Target, a bacterial DUF493 domain-containing protein: MGGLPQQSWWDRFQELLDDQNEWPAEYLFKFIAPSSEREALRAVFGHYPVTIRESRKGNYISLTARMEVQSSDEIIAIYKAAARVRGVIAL

Starting design, a 92-residue minibinder: HKKKIVDAIITLAGIEGTLYFYNLIITLDDGEEVEFIGKINTENLDDLREMGYAMLEFIADAIDAGYNEERLNKIADKAFESFKNQIKKALQ

The predicted pose of the binder on its target:
């Protein structure tokens, strides 16, 4: 294990989500990415409404999505999909 | 008057390829602490300084904290130089 992320780190994160929430719940997603990756990040959320803001220099964007989720599995799936975006920061 | 971010401490919580798991604690000028648990994907650790500044900028806006470029740069530089060193140590 030793800090090597496998299913166990994601399992710990999921346990935290389940400890802090009862489902269904409204979950706030917030991601930051290079502006060049806007479309890739946006695509993670399909047609779901999101708010996108630009950094003052315009080189980064933030994406915010407030979604009703039925389980921590849905949250983990979104985080894993977003994690593939180059330069993404998940908050 | 708006609160100000006066400190940030980011701690490495795990590594998966180019994905770096972190805990971030932001300290405001009234002593309040805000914690974020998240992930950063980067192929180049030299980008962490810029990414850290972007993080603090968006966090400041999200929590309605006062913005100051010089202050946020100093805080991000310190925090993310430390984070980069934590990553290098973990990869040794």
């Amino acid at each position: 294990m030793g800090g090597l992320p496998q299913q166990s780190w994601w399992d710990r994160f999921q346990e935290l989500l389940d400890d802090q929430n009862e489902w269904p719940a409204e979950y706030l997603f917030k991601f930051i990415a290079p502006s060049s990756e806007r479309e890739a990040l946006r695509a993670v959320f399909g047609h779901y409404p999101v708010t996108i803001r630009e950094s003052r220099k315009g080189n980064y964007i933030s994406l915010t999505a407030r979604m009703e989720v039925q389980s921590s599995d849905e949250i983990i799936a979104i985080y894993k999909a977003a994690a593939r975006v180059r330069g993404v920061i998940a908050l | 008057h708006k609160k100000k971010i006066v400190d940030a401490i980011i701690t490495l919580a795990g590594i998966e390829g180019t994905l770096y798991f972190y805990n971030l604690i932001i300290t405001l000028d009234d002593g309040e602490e805000v914690e974020f648990i998240g992930k950063i994907n980067t192929e180049n650790l030299d980008d962490l300084r810029e990414m850290g500044y972007a993080m603090l900028e968006f966090i400041a806006d999200a929590i309605d904290a006062g913005y100051n470029e010089e202050r946020l740069n100093k805080i991000a530089d310190k925090a993310f130089e430390s984070f980069k060193n934590q990553i290098k140590k973990a990869l040794q």

The site had three parts. Target Gly87 to Ala90 offered a strand edge that paired with the binder's third strand. Beside it, target Trp9, Trp10, Tyr79 and Ala83 formed a largely nonpolar patch facing the binder's sheet. The binder's first helix lay across the target's sheet around Ile32, Tyr60 and Ile89, and reached a basic target loop carrying Arg56 and Lys57.

All structures and binding effects described here were computed, not measured. Each mutant was compared with its parent, the best design at that point.

## Glu16Arg

Binder Glu16, on the first strand, hydrogen-bonded to target Trp10. The predicted outcome of swapping it for arginine was a loss of affinity. Arg16 rested against target Gln6 instead, probably because arginine cannot accept a hydrogen bond from the indole NH as a carboxylate can.

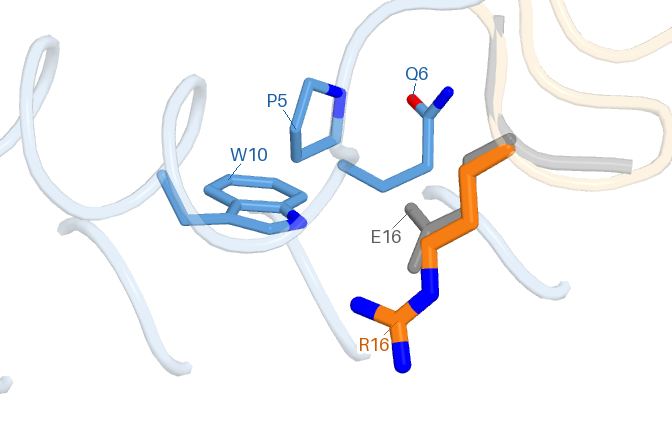
Glu16Arg, with the old side chain in gray, the new one in orange, and target Pro5, Gln6 and Trp10 in blue. Here and below, any dashes link polar atoms that lie close in one sampled model; some don't hold up in repeat predictions, and the text doesn't count them.

## Ile40Tyr

Tyrosine replaced binder Ile40, which sat against target Ile89 from the third strand. The modelled hold became much looser. Tyr40 touched target Gly87 and Ile89, while binder Met51 lost its contact with Gly87, suggesting that the larger ring disturbed the packing beside the paired strands.

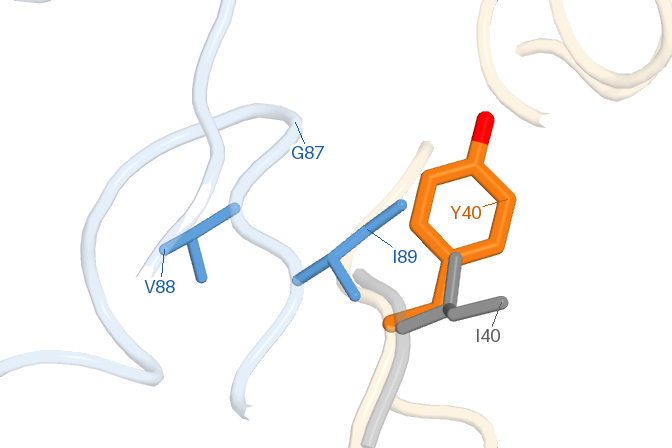
Ile40Tyr with target Gly87, Val88 and Ile89.

## Ile40Asp

The same binder isoleucine, next to target Ile89, was swapped for aspartate. The mutant was predicted to fall far short of the parent. Asp40 only grazed target Arg86 and Gly87, and the binder shifted, losing hydrogen bonds to target Trp10, Gly87 and Ala90. Both swaps together pointed to a need for a nonpolar side chain of moderate size.

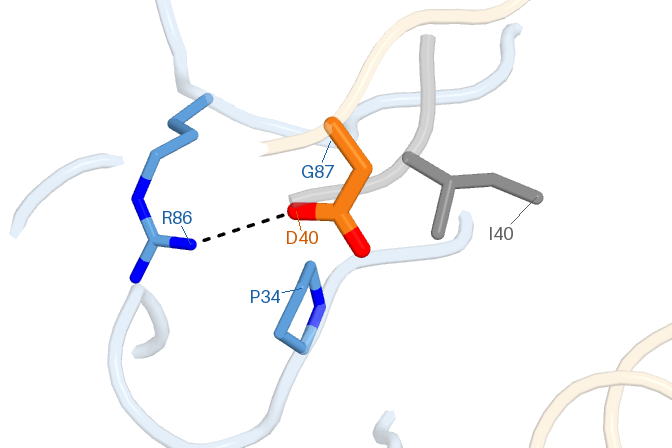
Ile40Asp near target Pro34, Arg86 and Gly87, with the parent laid onto the new pose.

## Phe58Asp

Binder Phe58, on the first helix, covered target Ile32, Glu54, Ser55, Tyr60, Ile61 and Ser62. With aspartate there, the prediction was a large loss of affinity. The mutant could not be placed reliably on the target, so its contacts were unknown. A small, charged group was presumably a poor substitute for a ring spanning so much of the sheet.

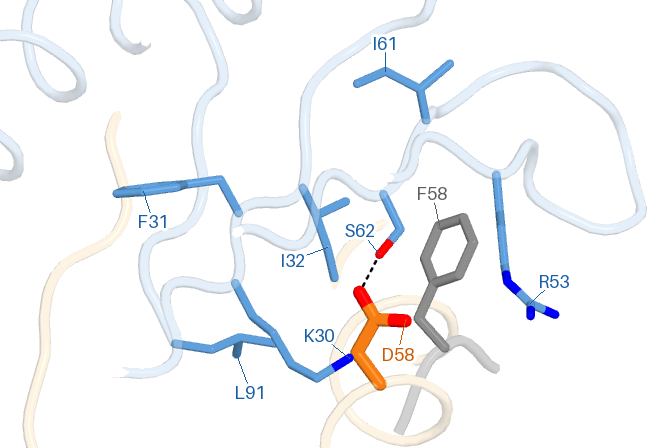
Phe58Asp with target residues including Ile32, Arg53, Ile61 and Ser62.

## Met55Ile

Binder Met55, on the first helix, touched target Ile89 and was changed to isoleucine. The predicted hold tightened, and this mutant became the parent. Ile55 kept the same partner, and its branched, less flexible side chain may have fitted more snugly. Elsewhere, binder Glu50 took over from Glu69 in a salt bridge to target Lys57, and binder Glu43 lost its bridge to target Arg86, so the contacts did not single out a cause.

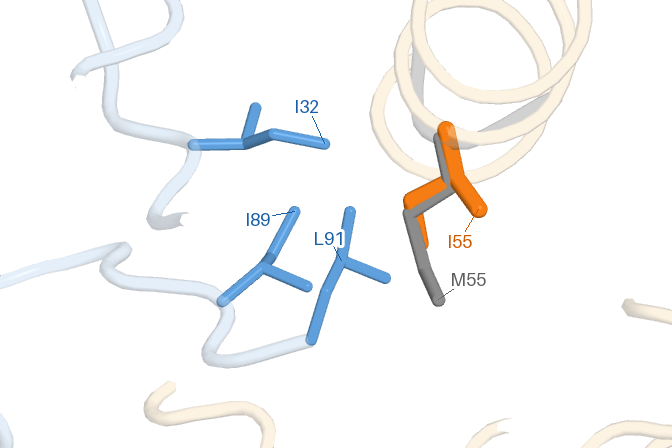
Met55Ile with target Ile32, Ile89 and Leu91.

## Glu57Asp

Binder Glu57, on the first helix, lay against target Ser55 and Arg56, making both a salt bridge with Arg56 and a hydrogen bond to its backbone. Shortening it to aspartate gave a mutant computed to perform far below the parent. Asp57 kept its links to target Arg56 but no longer reached Ser55, and binder Glu50 lost its bridge to target Lys57. Reach probably mattered, though these changes seemed modest for so large a drop.

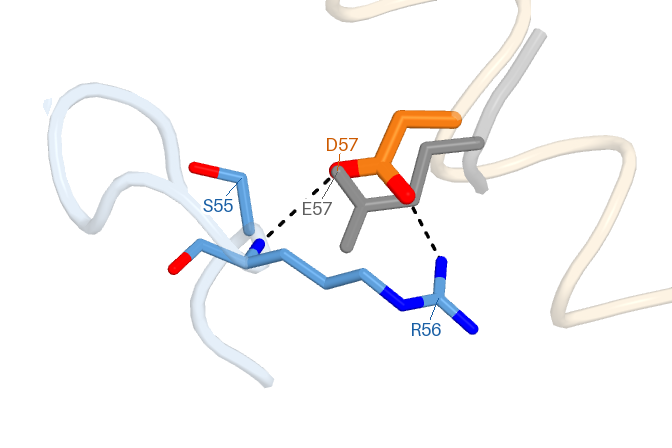
Glu57Asp with target Ser55 and Arg56.

## Glu57Tyr

Binder Glu57, the partner of target Ser55 and Arg56, was next swapped for tyrosine. Predicted affinity fell sharply. Tyr57 touched target Ser55 but gave up every link to Arg56. Aspartate had kept the charge and tyrosine the reach, and the position appeared to need both.

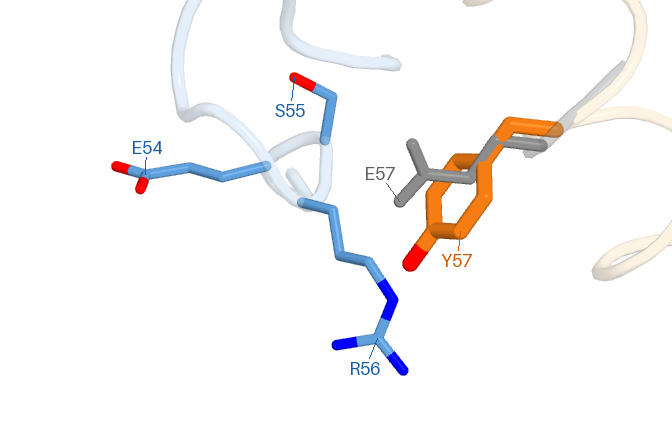
Glu57Tyr with target Glu54, Ser55 and Arg56.

## Phe21Tyr

This swap added a hydroxyl to binder Phe21, a second-strand residue nestled against target Trp9 and Trp10. The modelled hold was far looser. Tyr21 kept only target Trp9, and binder Glu16 lost its hydrogen bond to target Trp10. The polar tip was likely hard to accommodate among these rings.

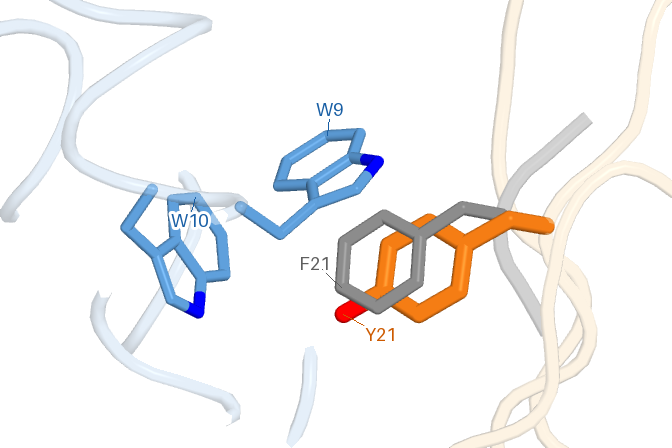
Phe21Tyr with target Trp9 and Trp10.

## Asn41Met

On the third strand, binder Asn41 hydrogen-bonded through its side chain to the backbone of target Ala83 and Val85, while its own backbone paired with target Gly87 and Val88. The methionine mutant was predicted to underperform the parent by a wide margin. The binder shifted, leaving Met41 against target Tyr79 and backbone-paired with Ala90. The asparagine amide had probably held the strands in register through bonds that methionine cannot make.

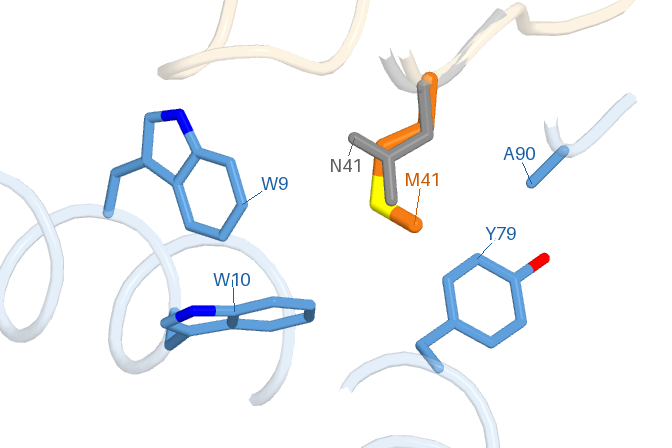
Asn41Met near target Trp9, Trp10, Tyr79 and Ala90, with the parent laid onto the new pose.

## Asp61Val

Binder Asp61, on the first helix, formed a salt bridge with target Arg53 in this parent, having paired with Arg56 at the start. Valine brought a large predicted loss of affinity. Val61 touched target Arg53 without balancing its charge, and the binder's bridges to target Arg56 and Lys57 also disappeared. The lost charge was the likely cause, perhaps compounded by valine's low helix propensity.

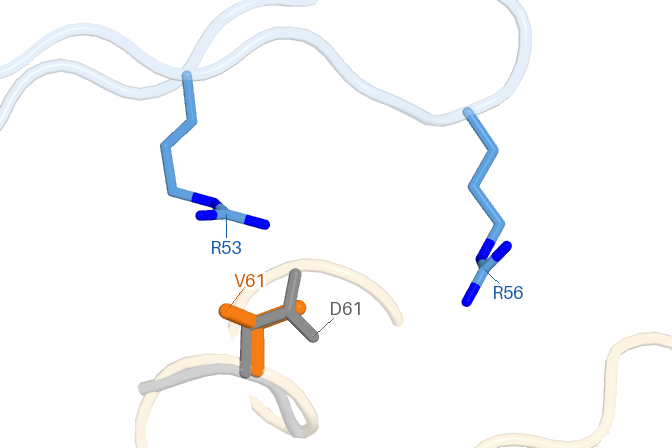
Asp61Val with target Arg53 and Arg56.

## Ala62Tyr

Tyrosine replaced binder Ala62, a first-helix residue that scarcely reached target Lys30. The computed hold was tighter, and the swap was carried forward alongside Met55Ile. Tyr62 lay against target Lys30, Thr64 and Leu91, apparently covering surface that alanine had left open.

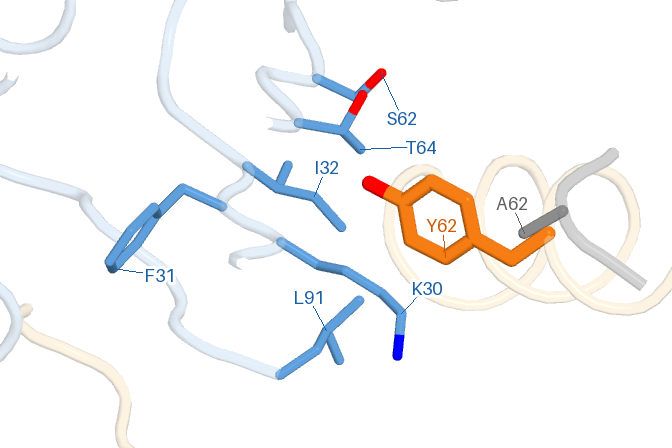
Ala62Tyr with target residues including Lys30, Thr64 and Leu91.

## Lys39Tyr

Binder Lys39, on the third strand, touched target Trp9, Trp10 and Ala90 and was backbone-paired with Ala90. The tyrosine mutant was predicted to outperform the parent and took its place. Tyr39 kept the pairing, settled among target Trp10, Tyr79, Ala83 and Ala90, and hydrogen-bonded to the backbone of Tyr79 and Ala83. A ring probably suited this nonpolar hollow better than a flexible, charged chain.

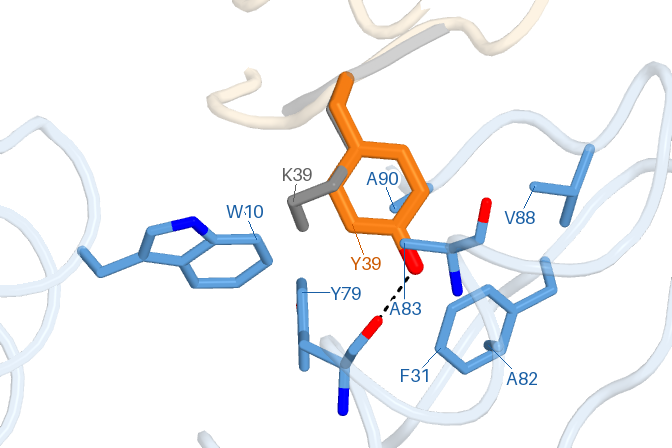
Lys39Tyr with target residues including Trp10, Tyr79, Ala83 and Ala90.

## Tyr39Phe

This swap removed the hydroxyl linking binder Tyr39 to the backbone of target Tyr79 and Ala83. Predicted affinity was essentially unchanged, and the parent kept tyrosine. Phe39 lost those hydrogen bonds but retained the packing and strand pairing, which suggested that the ring accounted for most of the gain over lysine.

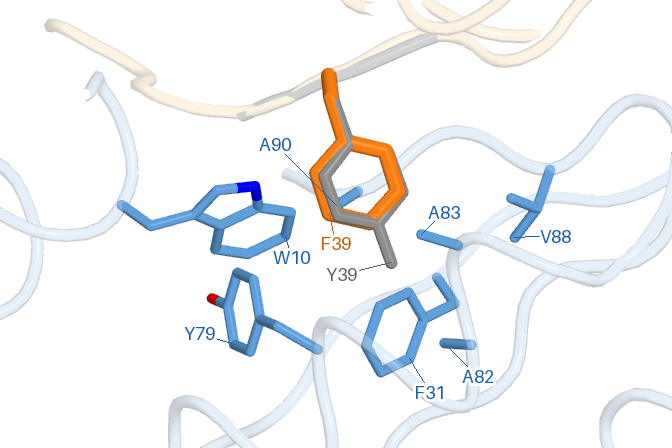
Tyr39Phe with target residues including Trp10, Tyr79, Ala83 and Ala90.

## Met51Ala

Binder Met51, on the first helix, touched target Tyr60, Gly87 and Ile89 and was trimmed to alanine. The modelled hold was neither clearly tighter nor looser, so methionine stayed. Ala51 merely brushed target Tyr60 and Ile89. The methionine's contacts seemed to bring little net benefit, perhaps offset by the cost of ordering its flexible chain.

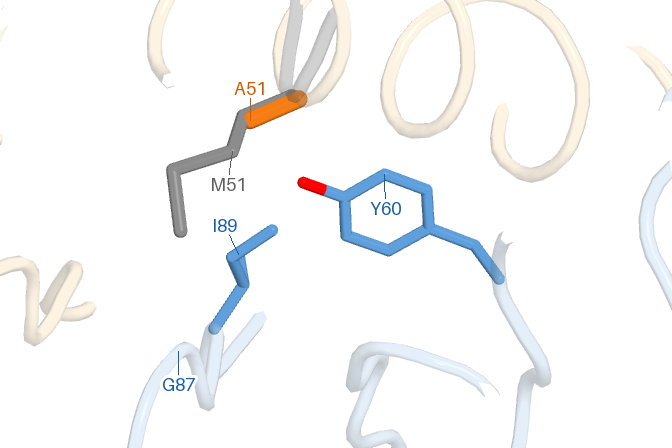
Met51Ala with target Tyr60, Gly87 and Ile89.

## Gly38Leu

Leucine replaced binder Gly38, which made only glancing contact with target Trp9 and Ala90 from the third strand. In the prediction, the mutant trailed far behind the parent. Leu38 reached target Leu91, but binder Tyr22 lost its hydrogen bond to the backbone of target Ala90, and binder Glu16 switched from target Trp10 to Trp9. The added bulk probably crowded the strand junction.

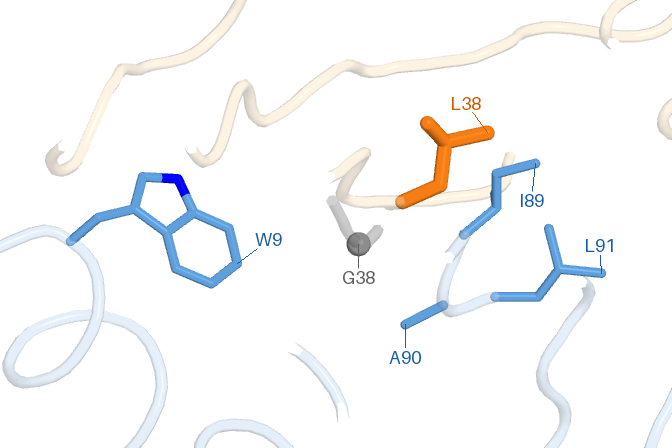
Gly38Leu with target Trp9, Ile89, Ala90 and Leu91.

## Tyr62Phe

Binder Tyr62, which in this parent rested on target Leu28 and Lys30, was swapped for phenylalanine. No appreciable change in affinity was predicted, and tyrosine was retained. Phe62 touched the same residues, so the hydroxyl appeared dispensable here too.

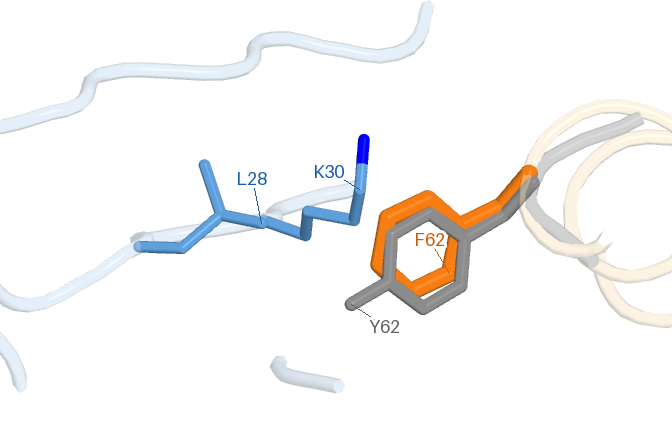
Tyr62Phe with target Leu28 and Lys30.

## Final design

The best design carried Lys39Tyr, Met55Ile and Ala62Tyr. It was predicted to bind far better than the start, and its interface was modelled with confidence.

Final sequence: HKKKIVDAIITLAGIEGTLYFYNLIITLDDGEEVEFIGYINTENLDDLREMGYAILEFIADYIDAGYNEERLNKIADKAFESFKNQIKKALQ

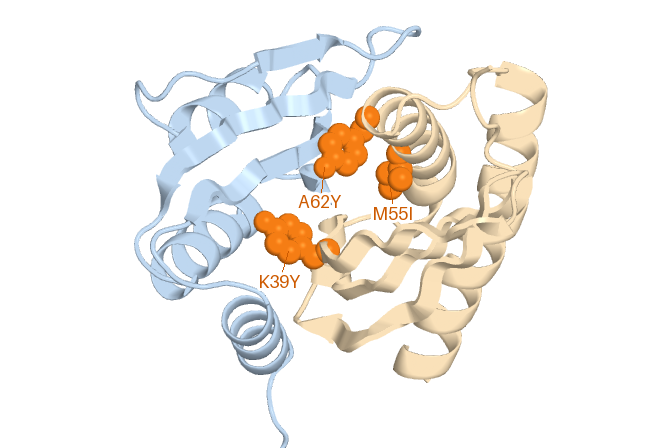
The final complex, with the target in pale blue, the binder in pale orange, and the side chains from Lys39Tyr, Met55Ile and Ala62Tyr as orange spheres.

## What the target wants

Along the target's strand edge, the predictions favored a binder strand with glycine at 38, isoleucine at 40, and asparagine at 41 to bond to the target's backbone. At the target's tryptophan patch, they favored an aromatic ring at binder position 39, phenylalanine at 21 and glutamate at 16.

On the binder's helix, they favored phenylalanine at 58, isoleucine at 55 and a ring at 62 to cover the target's sheet, with glutamate at 57 and aspartate at 61 facing the target's arginines. Tyrosine and phenylalanine served about equally at binder positions 39 and 62, and position 51 tolerated alanine.

The predictions argued against extra bulk at binder positions 38 and 40, aspartate at 40 or 58, a hydroxyl at 21, arginine at 16 and loss of the amide at 41. They also disfavored shortening the acid at 57 or removing the charge at either 57 or 61.